Client: This site mixes exposed hydrophobic side chains with clusters of positive and negative charge. How does a binder cover the greasy parts without burying charges unpaired? The target is a histidine phosphatase family protein from Chloroflexota, and the binder is a 76-residue minibinder with three helices.

Target sequence: MKYISIWRHAKAERPETYANDYDRPLTERGQRDAQRMSAILTRLDPAIDLIVSSPAARTAQTTQALVAQLARPIDPQWHAAAYLAAADTLLDMLKALPDDVAHVVLVGHNPGMEELVSGLCGATPEDVFVRMPTAALAHVTVDASHWSMVRWGAGQLRLLLTPKILR

Starting binder: MDVAEAYYRLKVKALRAAERIAREEGLSIEEMSRLMLAVVRAMTILAKKLRKKYGDEFLERAKKYDKLIDDLDDDD

In silico complex, binder last:
């Protein structure tokens, strides 16, 4: 059984304020939402083995809110390829994971996060109209012994939470 | 209002109702998640039926409206 926590970055500052999209940080609300959602992630079973994140400021800050709450430190894997990645790219990243990883947290951007959840749990990225606002968490399971066997339609959506429902 | 817009507005209302029920009934995190999943599954079934009736053009228009939902959630 493989466990995939798909997590969209929290609310970021508006793009008009920053010359580079990559450098846009979280808002104060985004920080609070990232902390709130991190508390949920730390309680999932099995425990998190690996964190894979886009290195953009907003995803890195979201990821660090989780790292700060872990009982055992995990150094995130920062992947430039996850920055604004398409769902196919994200699936390829999952298929390349070491097989001793049971539970991965993937922190990234829409529409790739929504399309990844829809594709894993539907059959194509467009079969499940899953909405993932900023900081939303989708927890997906795949009945596979190897990450290379993860494919579109192989997942089950076990949990879907938004920061709005937790406030 | 076309069918894709009607579908989008129904999805927004269903998700907001689920959020309200979760708060008012004091649901656990697992119960909240099951309620959210029930809405997603119902809306997916409806989308598949509407796609069958109105073709892939329905999905393309529905995706356009989904961006509006995303913007509203980010502004809260």

Consultant: We can compare each candidate with the best design so far. Every structure here is computed, and each verdict on binding comes from assessing that modelled interface, not from a measurement. All swaps are in the binder.

Client: What does p.Met36Leu do?

Consultant: Binder Met36, in helix 2, rests against target Ile165. With leucine, predicted binding is stronger. Leu36 keeps that contact and adds target Leu160 and Leu161, so its forked tip probably fills this hydrophobic patch better. The swap is carried forward.

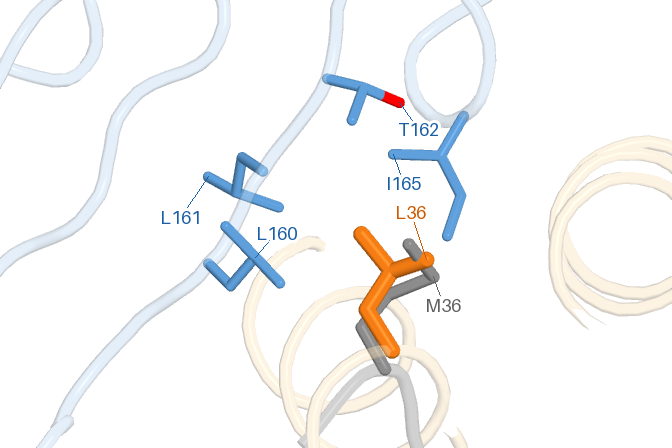
The p.Met36Leu swap beside target Leu160, Leu161 and Ile165, with the old side chain gray, the new one orange and target residues blue. In every panel, a dashed line is a polar contact in that particular model; the discussion ignores those that don't recur across predictions.

Client: What about p.Lys63Tyr with p.Asp70Gln?

Consultant: Both sit in helix 3. Lys63 hydrogen-bonds to the backbone of target Glu126, while Asp70 forms salt bridges with target Arg8 and Arg131. Computed binding goes down sharply, and the pair is dropped. No reliable bound arrangement emerges. Losing those polar links may be responsible, but neither swap can be singled out.

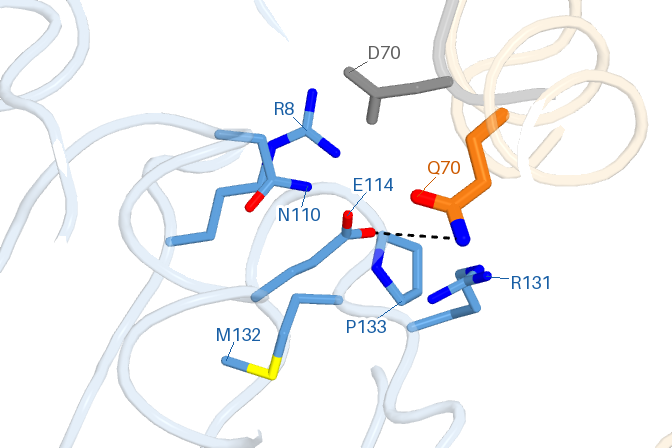
The p.Asp70Gln swap near target Arg8, Glu114 and Arg131.

Client: And p.Glu19Asp?

Consultant: Glu19, in helix 1, lies against target Lys164 and Ile165. Predicted affinity decreases greatly, so glutamate stays. This candidate cannot be placed on the target with confidence. Aspartate keeps the charge but is one carbon shorter and less suited to helices, so reach or helix stability may matter.

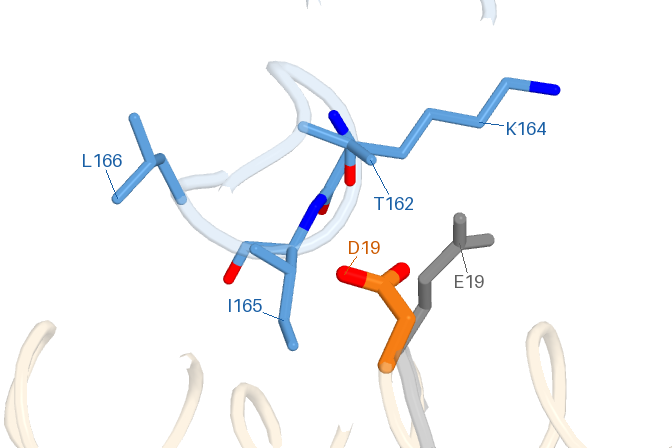
The p.Glu19Asp swap, overlaid on the earlier pose, near target Thr162, Lys164 and Ile165.

Client: How does p.Glu19Tyr fare alongside p.Asp73Ala?

Consultant: Besides Glu19, this replaces Asp73 in helix 3, a salt-bridge partner of target Arg131. Predicted binding is much weaker, and neither swap is kept. The complex is too uncertain to read new contacts from. Removing two acids that face basic residues plausibly hurts, though their shares are unknown.

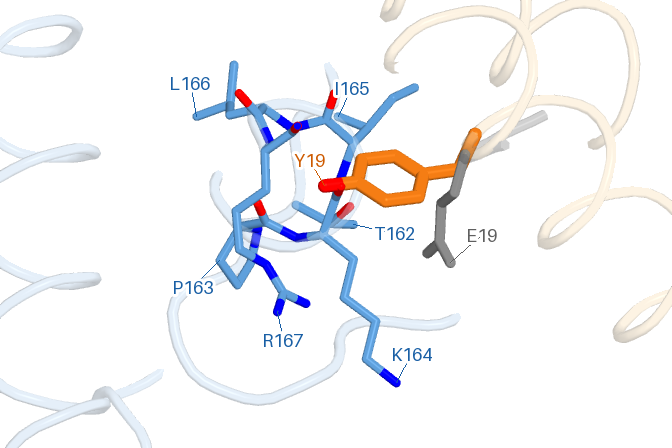
The p.Glu19Tyr swap, overlaid on the earlier pose, near target Thr162, Lys164 and Ile165.

Client: What happens with p.Leu36Ile?

Consultant: Binder Leu36 touches target Leu160, Leu161 and Ile165. Computed binding goes down a long way, so leucine remains. Ile36 reaches only Ile165 of those three. Isoleucine has the same atoms but branches next to the backbone, which probably puts its bulk in the wrong place for this patch.

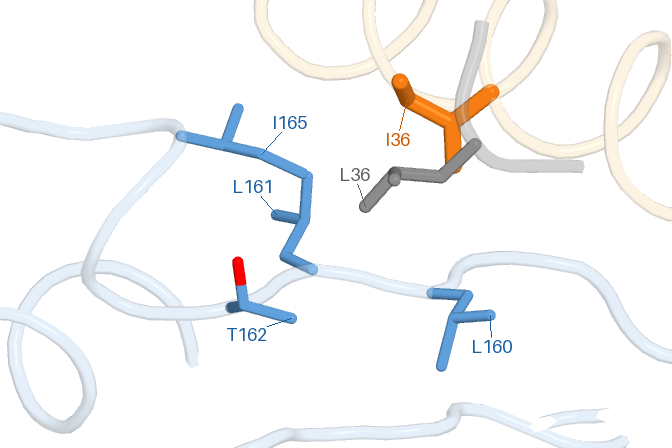
The p.Leu36Ile swap with target Leu160, Leu161 and Ile165.

Client: And next door, p.Leu37Ile?

Consultant: Leu37, also in helix 2, meets Leu157 and Leu160 on a target strand. Predicted affinity increases, making this the best design so far. Ile37 holds both contacts and adds target Leu159, while binder Lys48 and Asp76 gain salt bridges. Branching near the backbone seems to suit this stretch of strand, so neighboring positions can prefer different isomers.

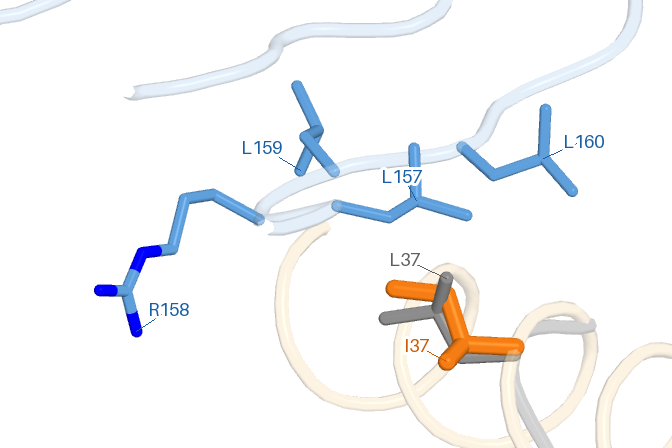
The p.Leu37Ile swap with target Leu157, Leu159 and Leu160.

Client: What comes of p.Ala62Tyr plus p.Asp66Lys?

Consultant: In helix 3, Ala62 has no lasting contact and Asp66 only grazes target Arg131. Together the swaps make predicted binding stronger, and both are kept. Tyr62 reaches target Val128, Lys66 forms a salt bridge with target Glu114, and binder Tyr8 gains a hydrogen bond to target Arg131. Added packing, better charge pairing or both could explain it.

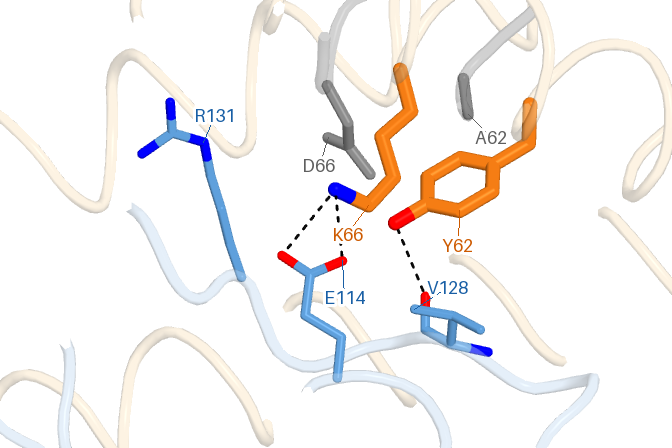
The p.Ala62Tyr and p.Asp66Lys swaps with target Glu114, Val128 and Arg131.

Client: How about p.Glu19Arg?

Consultant: Binder Glu19 now hydrogen-bonds to target Thr162 and leans on target Lys164. Computed binding goes down, and glutamate is retained. Arg19 lies along target Lys164 and Ile165, but lacks the hydrogen bond and brings two positive charges together. Taken with the aspartate result, this suggests that both length and charge count.

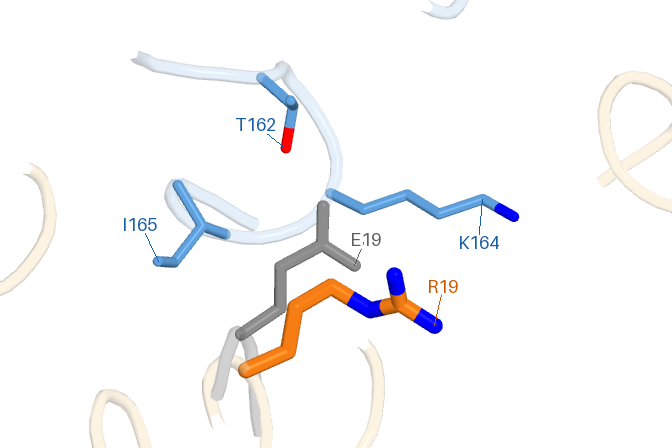
The p.Glu19Arg swap beside target Thr162, Lys164 and Ile165.

Client: What do p.Ile37Val and p.Asp74Thr do together?

Consultant: Ile37 covers target Leu157, Leu159 and Leu160. Asp74, in the binder's tail, pairs with target Arg8 and makes a backbone hydrogen bond to target Lys11. Predicted affinity decreases steeply, so both are discarded. Val37 retains only the Leu157 contact, and Thr74 keeps the backbone bond without the salt bridge. Either loss could contribute.

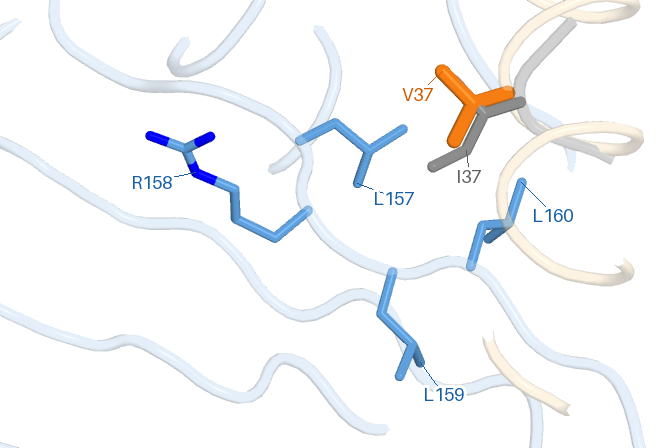
The p.Ile37Val swap with target Leu157, Leu159 and Leu160.

Client: And p.Tyr62Ser?

Consultant: Binder Tyr62 sits against target Val128. Predicted binding is weaker with serine, so tyrosine stays. Ser62 makes no persistent contact, and the bond from binder Tyr8 to target Arg131 also disappears. A large side chain appears useful for spanning the gap here, though this does not settle what binder Lys66 contributes.

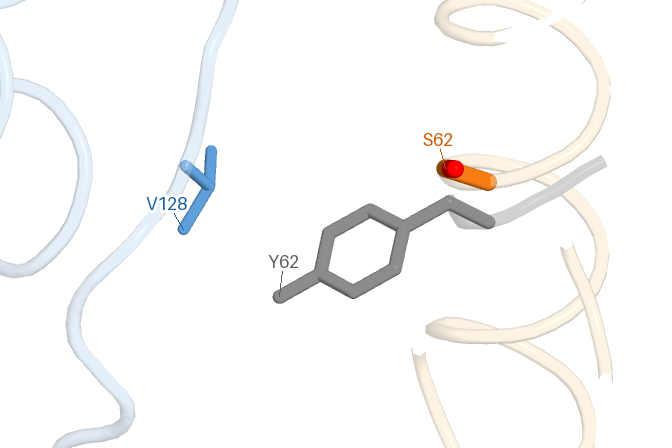
The p.Tyr62Ser swap beside target Val128.

Client: What is the effect of p.Arg23Lys?

Consultant: Arg23, in helix 1, touches target Ile165 and hydrogen-bonds to the backbone of target Lys164. Computed binding is about the same, and arginine is left in place. Lys23 keeps the Ile165 contact and bonds to the backbone of target Arg167 instead. Either long, positive side chain apparently serves.

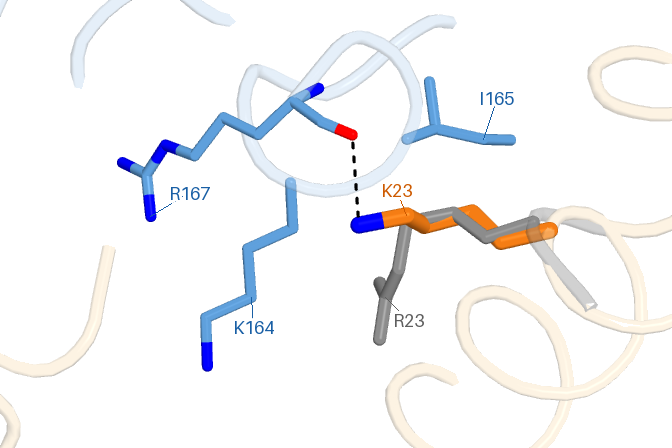
The p.Arg23Lys swap with target Lys164, Ile165 and Arg167.

Client: How does p.Thr44Leu compare?

Consultant: Thr44, in helix 2, contacts target Phe129. Predicted affinity is essentially unchanged, so the swap is not adopted. Leu44 adds target Ala123, but binder Leu36 loses target Leu161 and binder Tyr62 loses target Val128. The gains and losses may cancel.

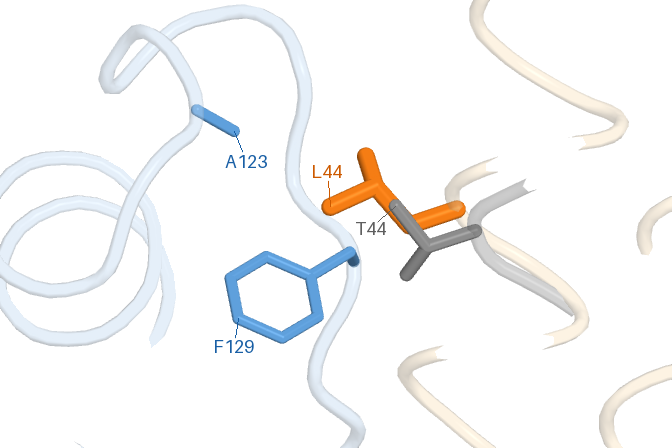
The p.Thr44Leu swap with target Ala123 and Phe129.

Client: What about p.Asp76Lys?

Consultant: Asp76 ends the binder and has no stable partner in the best design so far. Computed binding holds roughly level, and aspartate stays. Lys76 makes a backbone-to-backbone hydrogen bond with target Ala12, which needs no particular side chain. A mobile chain end may explain why reversing the charge matters so little.

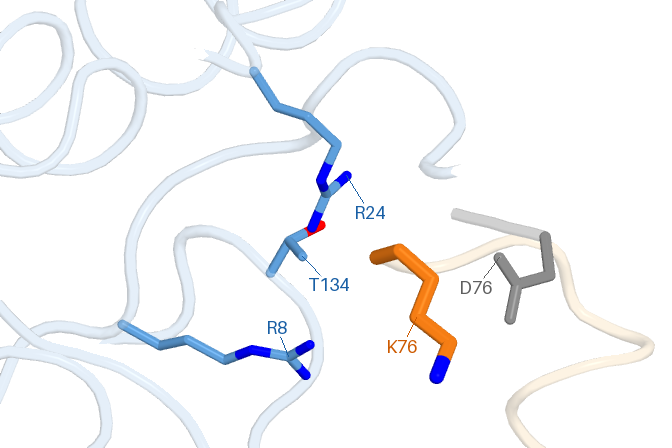
The p.Asp76Lys swap, with the old binder overlaid on the new pose, near target Arg8, Arg24 and Thr134.

Client: And p.Ser33Phe?

Consultant: Ser33, in helix 2, nestles against target Leu159 and hydrogen-bonds to the backbone of target Leu160. Predicted binding is far weaker, so serine is kept. The candidate has no dependable docked position. Phenylalanine lacks the hydroxyl, and its ring probably cannot fit where helix and strand come so close, however hydrophobic the surroundings.

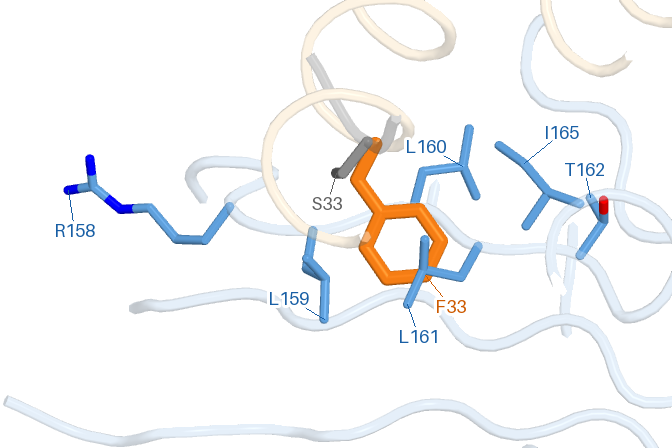
The p.Ser33Phe swap, overlaid on the earlier pose, near target Leu159, Leu160 and Leu161.

Client: What does p.Lys11Tyr do?

Consultant: Lys11, in helix 1, only brushes target Val128 and Phe129. Computed binding goes up, and this becomes the best design so far. Tyr11 lies against target Phe129 and Arg131 and hydrogen-bonds to the backbone of both. Tyrosine likely suits this loop because its ring covers surface while its hydroxyl satisfies exposed backbone groups.

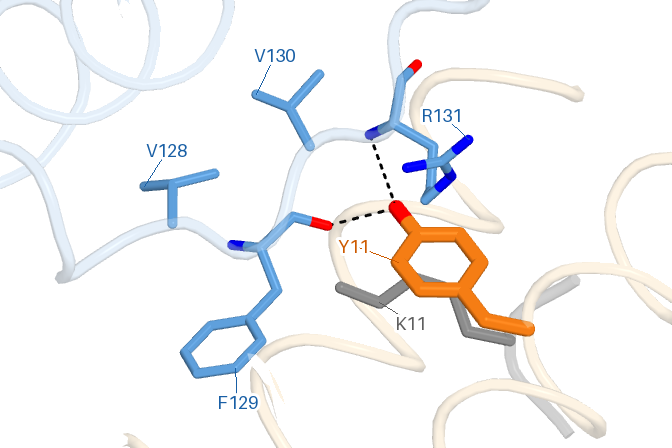
The p.Lys11Tyr swap with target Val128, Phe129 and Arg131.

Client: How about p.Met32Ala?

Consultant: Met32, in helix 2, touches target Ile165. Predicted affinity hardly moves, so the candidate is set aside. Ala32 still reaches that residue, suggesting that the rest of the methionine adds little.

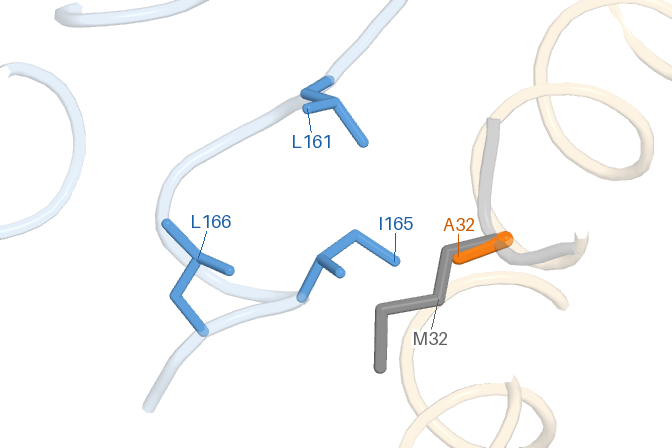
The p.Met32Ala swap with target Leu161, Ile165 and Leu166.

Client: And p.Leu15Met combined with p.Met32Ala?

Consultant: Leu15, in helix 1, has only glancing contact with target Arg131, Pro133 and Thr162, while Met32 rests on target Ile165. Predicted affinity increases, and both swaps are carried forward. Met15 remains marginal, Ala32 keeps its contact, and binder Val12 regains one with target Arg131. Since alanine alone changes little, the gain seems to need Met15, by itself or in combination. The contacts do not clearly explain why.

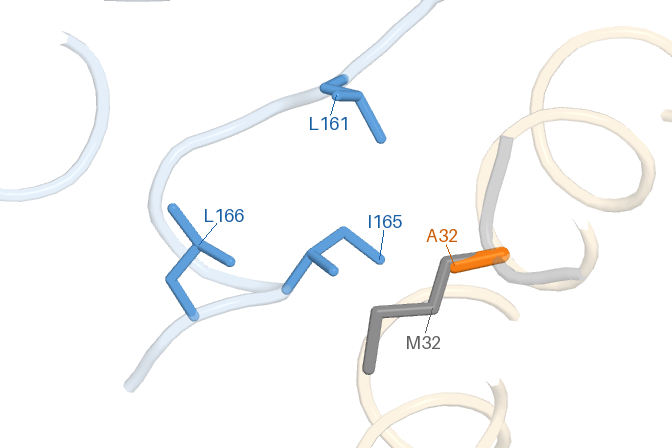
The p.Met32Ala swap of this pair, beside target Leu161, Ile165 and Leu166.

Client: Which design is best overall?

Consultant: That candidate, which carries p.Lys11Tyr, p.Leu15Met, p.Met32Ala, p.Met36Leu, p.Leu37Ile, p.Ala62Tyr and p.Asp66Lys. Its predicted binding is far stronger than the starting binder's, and its interface is modelled with confidence.

Its sequence: MDVAEAYYRLYVKAMRAAERIAREEGLSIEEASRLLIAVVRAMTILAKKLRKKYGDEFLERYKKYKKLIDDLDDDD

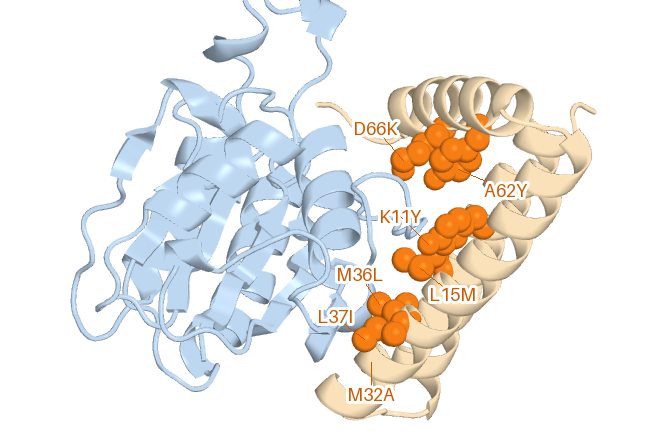
The whole final complex, with the target pale blue, the binder pale orange and side chains that differ from the start as orange spheres.

Client: So what does this target want from a binder?

Consultant: The predictions favor closely fitted aliphatic side chains on helix 2: Leu36 against target Leu160, Leu161 and Ile165, and Ile37 against target Leu157, Leu159 and Leu160. Beside them, small, polar Ser33 bonds to the strand's backbone. Around the target loop from Val128 to Arg131, they favor tyrosines at binder positions 11 and 62.

They also favor complementary charges with enough reach. Binder Glu19 sits by target Thr162 and Lys164, and binder Lys63 and Lys66 pair with target Glu126 and Glu114, respectively. The case for those lysines, as for keeping the acids at binder positions 70, 73 and 74, rests on paired swaps and is less certain.

Binder positions 23, 32, 44 and 76 tolerate the alternatives tried, and Met15 is favored alongside Ala32. The predictions argue against a bulky ring at 33, isoleucine at 36, serine at 62, and a shortened or positive side chain at 19.